# Mutating a minibinder against YraA

Our target is the putative bacterial cysteine protease YraA.

Target sequence: MATDLHGKTIAFLAAPEGVEQVELTEPWKAVEQAGGQPRLVSTQSGRLQAFDHLDQADTFPVDTTVDVSDSTEFDALVLPGGVANPDFLRMDEGAVAFVKAFFDAGKPVAAICHAPWTLIEADVVRGRVLTSWPSLRTDLRNAGATWVDEEVKVCDHGNNVLVTSRKPDDLKAFCQAFVEVFKR

Starting minibinder: GEEEEALATAKRLWKQSGGDKDVVYEQFELWFFRRMYKAARAFVEFLEANAPPGQFSKYLRDARSKV

Predicted starting complex, target first:
């Protein structure tokens, strides 16, 4: 358990503003506690601003950006949520391409809450079974996915394994599942 | 303009959803972070006038303080 992710470098992709803090920090802690190396990737250098709903929370230093790094530097990807965070990411061509490259390379991805908006934009959810924040259900179905209402869903119906969850209450199950997937 | 059209759409979606809290939360966050403060402020005012008493009390206080 403490060594499950030893030698693994895990990308966390978030926009400069709008990530829900616990959806960043809890998975980050889970990677560290499993012996992995988490790295914060964004669309801009500097610090990103996390939120607790509408309130500013902490800021976090960005380790690299999507214009100077790509999926080859990482073993897996975590996409935290928030509402604004994935909304900004899905409008950024570099962020969308960064995400798509993990699917193309067969590398595992974990996504929570509204994060699947970026997966839809990358066109990587066709034929997949996943969950999300419930308001994305129709979006995901229109993009060719099957949506389920589950605390966590592990889907291996594609080139990679995709782990998804709905909301902060699901974080314990989410983290347990993606650590198990990422260690493989 | 753009903000007026977005607001009209949000009001329709809220009514069609039966006053779904999740629709309210998502719409305000999107407008706030996109800097559409007129729409965000107008939507809070709409909710204050139309939502059942107490349904959005914490949300409305938080949202009001931001715009």

Every structure and outcome we look at is a computed prediction, and none has been tested in the laboratory.

## E26D

We begin in the binder's second helix with E26D. The starting glutamate hydrogen-bonds to the target's H114 and S135, and aspartate offers the same charge on a chain one carbon shorter.

Predicted affinity rises, and this mutant becomes the running best. D26 keeps the hydrogen bonds and now also rests against H114, although the binder's F33 loses touch with the target's F88. The shorter, less flexible side chain probably fits this polar site more snugly.

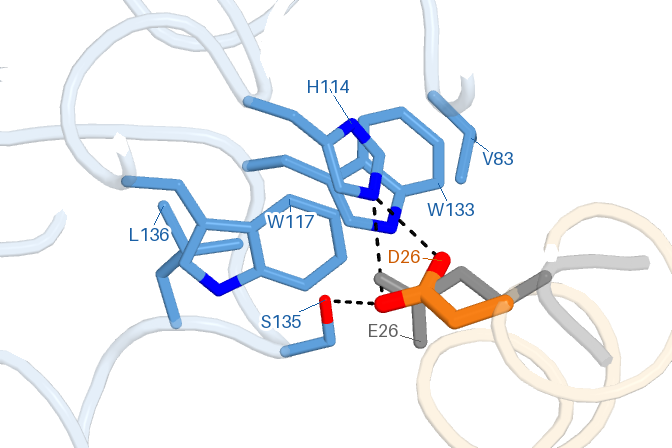
E26D, with the old side chain in gray, the new one in orange, and target residues including H114, W117 and S135 in blue. The close-ups each come from a single predicted structure, whose polar contacts are dashed; some don't hold up in repeat predictions, and the text doesn't count them.

## Y59M

In the fourth helix, Y59M puts a flexible methionine in place of a tyrosine that leans on the target's L54.

The prediction hardly moves, so we keep the tyrosine. M59 makes no lasting contact with the target, which suggests that this particular touch on L54 contributes little.

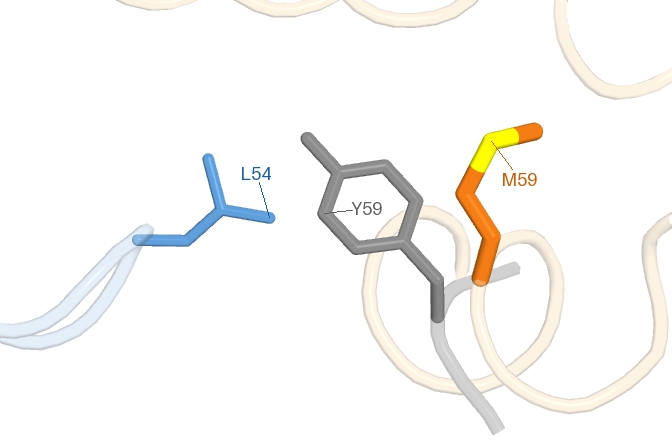
Y59M beside the target's L54.

## F33L

Back in the second helix, F33 lies against the target's F51 and A84. F33L keeps the position hydrophobic but gives up the aromatic ring.

This mutant comes out far behind in the prediction, and we set it aside. It cannot be placed reliably on the target, so we have no new contacts to read. A reasonable guess is that leucine fails to fill the space the flat ring occupies.

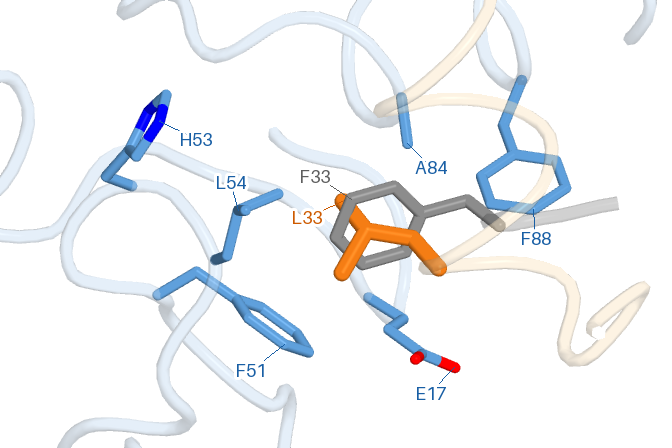
F33L among target residues including E17, F51, A84 and F88.

## E29I + L30I

Now two neighbors in the second helix become isoleucine together. Beforehand, E29 touches the target's L54 and V83, while L30 touches V83, D87 and W117.

Predicted affinity rises sharply, and we carry both mutations forward. I29 sits against V83, and I30 against D87 and W117. Nearby, the binder's Y25 now meets the target's H53 and hydrogen-bonds to it, and D26 reaches W117, while the binder's D22 eases away from W133.

Replacing a charged residue beside hydrophobic L54 and V83 plausibly lowers the cost of shedding water. But the mutations arrive together, and we cannot divide the credit.

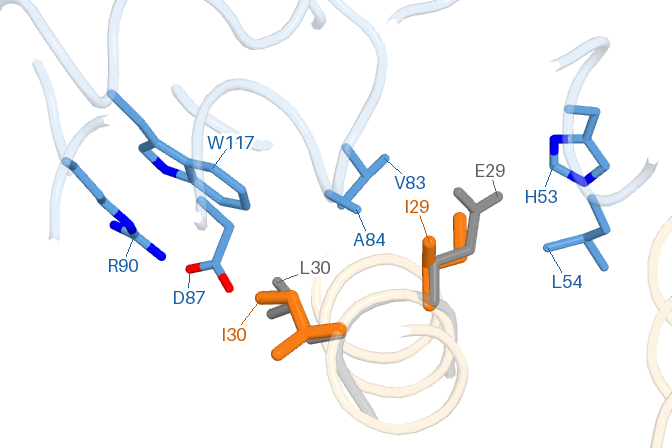
E29I + L30I, with target residues including L54, V83, D87 and W117.

## D62L

The binder's D62, in the fourth helix, lies near another negative charge, the target's D55. D62L substitutes an uncharged, hydrophobic side chain.

The mutation is expected to reduce affinity, so D62 stays. L62 does reach the target's L54, as does the binder's Y25, but the binder's F32 and K66 both lose their hold on that residue. The rearrangement may cost more than relieving the repulsion saves.

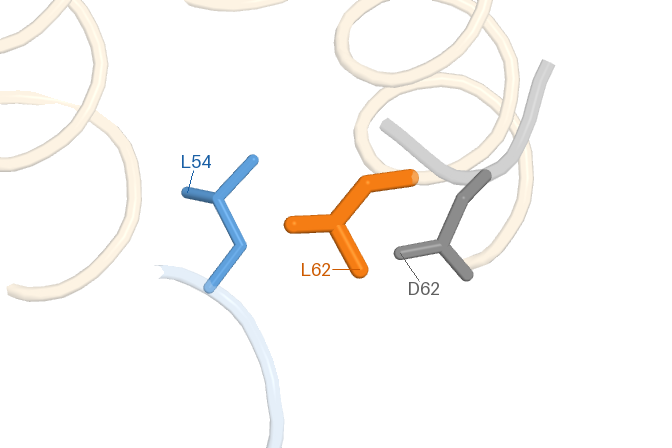
D62L near the target's L54, with the old binder laid onto the new pose.

## D22G + F33E

This mutant changes two positions in the second helix. D22, which only grazes the target's W133 and S135, becomes glycine. F33, now nestled among the target's E17, F51, A84 and F88, becomes glutamate.

Predicted affinity falls steeply, and neither mutation is kept. G22 just brushes S135, and E33 retains F51 and A84 but loses E17 and F88. A carboxylate seems poorly suited to a largely hydrophobic site bordered by an acid. Glycine may also loosen the helix, so either mutation could contribute.

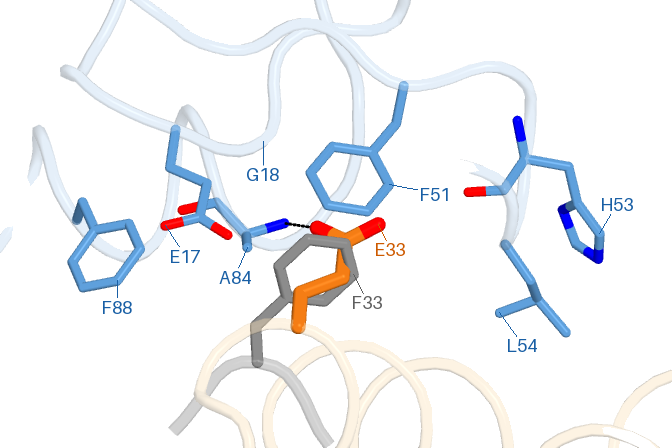
F33E, with target residues including E17, F51, A84 and F88.

## D22E

Next, position 22 changes alone. D22E lengthens the acidic side chain that skims the target's W133 and S135.

Predicted affinity is essentially unchanged, and the running best keeps D22. The glutamate touches the same residues just as faintly, so the extra reach appears to find nothing useful.

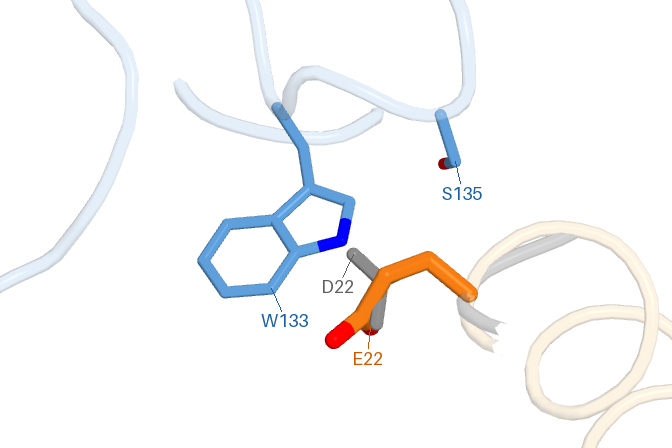
D22E beside the target's W133 and S135.

## D26Q

We return to D26, which hydrogen-bonds to the target's H114 and S135 and lies against H114 and W117. D26Q offers a longer, neutral side chain that can also form hydrogen bonds.

In the prediction, the mutant lands far behind the running best and is dropped. Yet Q26 still bonds to H114 and S135, while resting on V83 and W117. It loses the close fit against H114, and the binder's Y25 loses its hydrogen bond to H53.

Both glutamate and glutamine have now trailed aspartate, so short length probably matters. Losing the negative charge beside a histidine may add to the penalty.

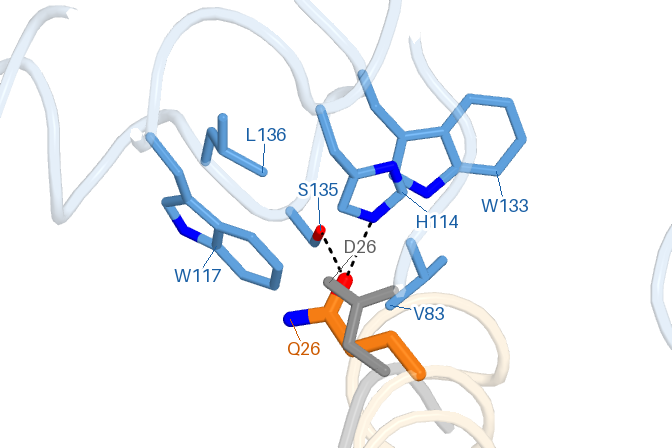
D26Q, with target residues including V83, H114, W117 and S135.

## F33W

F33W keeps an aromatic side chain at position 33 and enlarges it. The phenylalanine it replaces contacts the target's E17, F51, A84 and F88.

The result is a large fall in predicted affinity, and F33 remains. No trustworthy arrangement of the complex emerges. Taken with leucine, tryptophan suggests a site that is particular about size and shape, where being hydrophobic or aromatic is not enough.

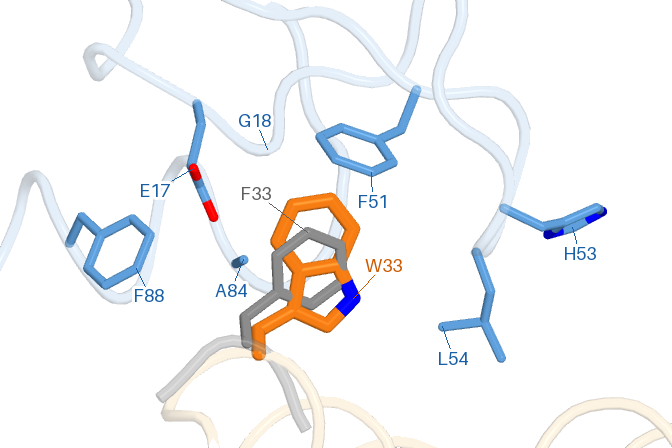
F33W among target residues including E17, F51, A84 and F88.

## D22E + A51V

Here D22E is paired with A51V. D22 lightly touches the target's W133 and S135, while A51 sits in a binder loop with no persistent target contact.

Together they are expected to reduce affinity greatly, and we leave the pair behind. The binder's placement is too uncertain for contacts to explain why. D22E alone makes little difference, but that does not tell us whether the trouble lies in the valine or in the combination.

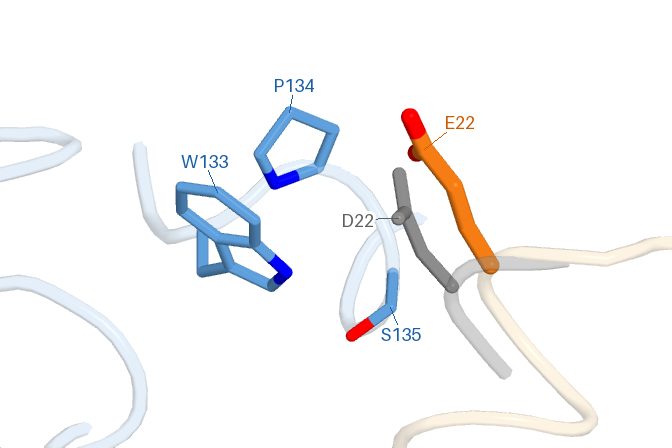
D22E, with the target's W133, P134 and S135.

## R34Q + D62A

This pair removes two charges from the binder. R34, in the second helix, forms a salt bridge with the target's D87 and lies along M91. D62 is the acid near the target's D55.

Predicted affinity falls a long way, so the running best stands. Q34 scarcely reaches D87 and M91, A62 only brushes L54, and the binder's Y25 comes away from H53. The missing salt bridge is a natural suspect, though position 62 may share the blame.

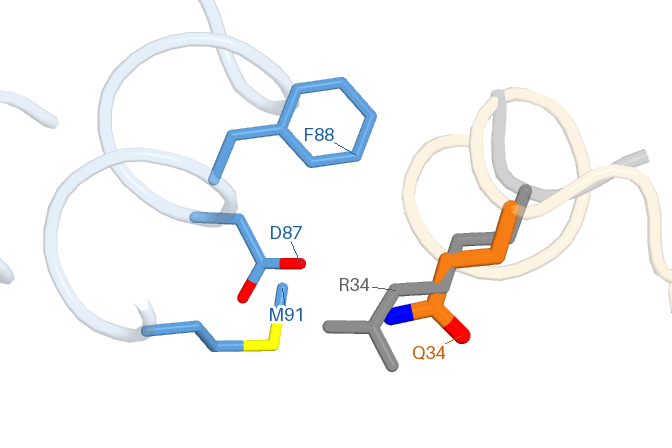
R34Q facing the target's D87, F88 and M91.

## R35K

Just past the second helix, the loop residue R35 makes a salt bridge with the target's E17. R35K keeps the positive charge on a different side chain.

The mutant comes out about level in the prediction, and we stay with arginine. K35 has only a glancing contact with E17, so this salt bridge seems to add little, at least while a positive charge remains nearby.

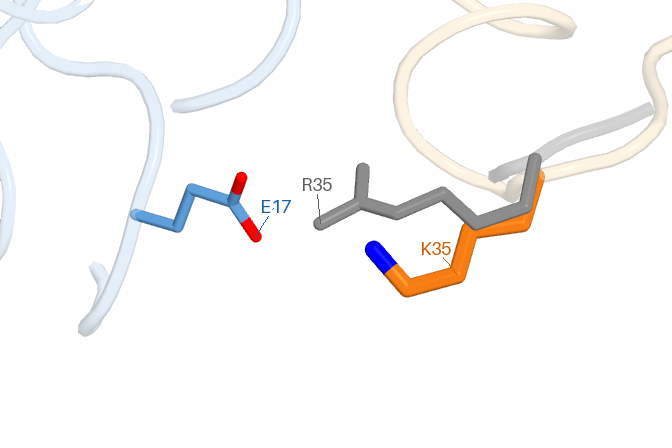
R35K beside the target's E17.

## A51V

Now we take A51V alone, adding two methyl groups to a loop alanine that has no regular contact with the target.

This mutant comes out ahead in the prediction and becomes the running best. V51 does not engage the target either. Elsewhere, the binder's R34 draws near the target's R90, and F32 leaves L54, neither of which explains the gain. Valine might influence how the binder's own loop sits.

Notice that D22E is neutral alone and A51V is favorable alone, yet together they fare very poorly. Predicted effects need not add up.

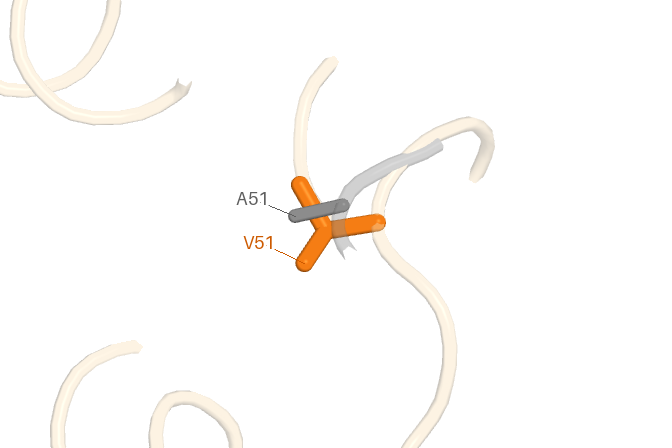
A51V, with no target residue close enough to be drawn.

## I30W

In the second helix, I30 rests against the target's D87 and W117. I30W introduces a much larger side chain with a hydrogen-bond donor in its ring.

Predicted affinity falls heavily, and we keep isoleucine. W30 lies against D87 and even hydrogen-bonds to it, but the contact with W117 is gone. A compact hydrophobic residue probably fits here in a way the bulky ring cannot.

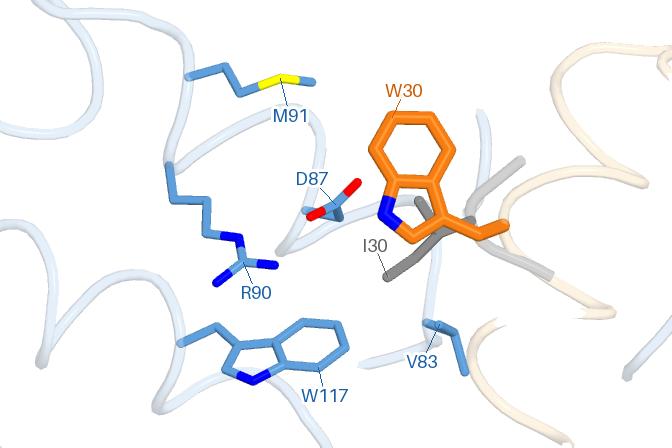
I30W, with target residues including D87, R90 and W117.

## D22I + K66L

Two charged binder residues turn hydrophobic in this mutant. In the running best, D22 now rests on the target's W133. K66, in the fourth helix, touches the target's L54 and forms a salt bridge with D55.

The prediction puts the pair far behind, and neither is retained. I22 still meets W133 and L66 still meets L54, but the salt bridge disappears, and the binder's I29 replaces F28 against L54. Losing the charge pair could account for the fall, although we cannot separate it from the change at position 22.

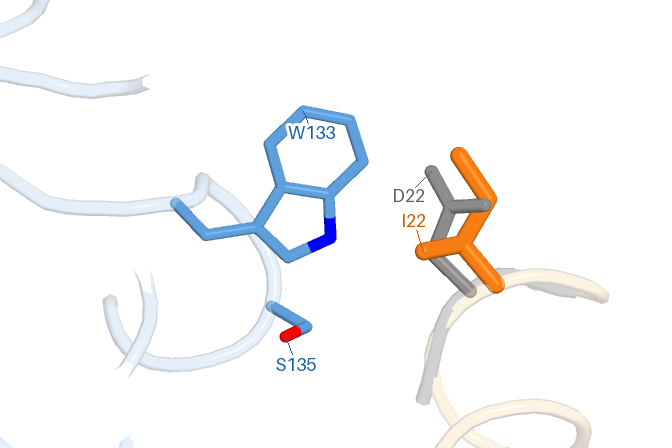
D22I beside the target's W133 and S135.

## D62F

D62 at this stage makes only slight contact with the target's L54. D62F gives that position an aromatic ring.

Predicted affinity falls, and the aspartate stays. F62 spreads across the target's H53, L54 and D55, and the binder's F32 regains L54, so the contacts alone do not explain the loss. With leucine also behind, we might infer that this position prefers a polar side chain that can stay in water.

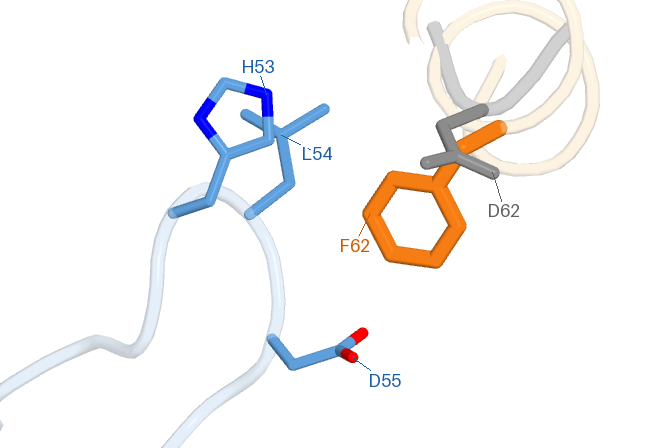
D62F, with the target's H53, L54 and D55.

## E26D + E29I + L30I + A51V

The best design overall carries these four mutations, which together are expected to enhance affinity greatly over the start. Its interface is predicted with confidence.

Final sequence: GEEEEALATAKRLWKQSGGDKDVVYDQFIIWFFRRMYKAARAFVEFLEANVPPGQFSKYLRDARSKV

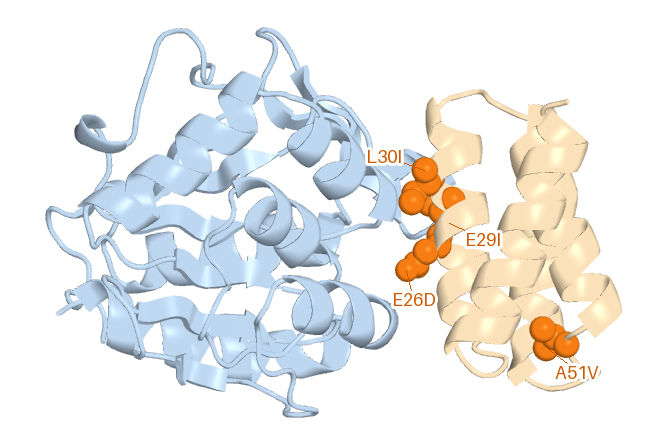
The whole final complex, with the target in pale blue, the binder in pale orange, and the side chains that differ from the start as orange spheres.

So what does YraA want from a binder? The predictions favor an interface carried mainly by the second helix. At position 26 they favor a short acid, aspartate, bonded to the target's H114 and S135. At 29 and 30 they favor compact hydrophobic side chains, here a pair of isoleucines facing V83, D87 and W117. At 33 they favor phenylalanine, fitted among E17, F51, A84 and F88.

Around that core, the best design sets Y25 against the target's H53, and pairs R34 with D87 and K66 with D55. Those positive charges look worth keeping, though the evidence comes only from double mutants. Away from the interface, valine is favored at 51, but not alongside glutamate at 22. Positions 35 and 59 tolerate the substitutions tried.

The predictions argue against a longer side chain at 26, tryptophan at 30, a smaller or larger hydrophobic residue at 33, and large hydrophobic residues at 62. On this surface, they favor a side chain that fits its site over one that simply adds contacts.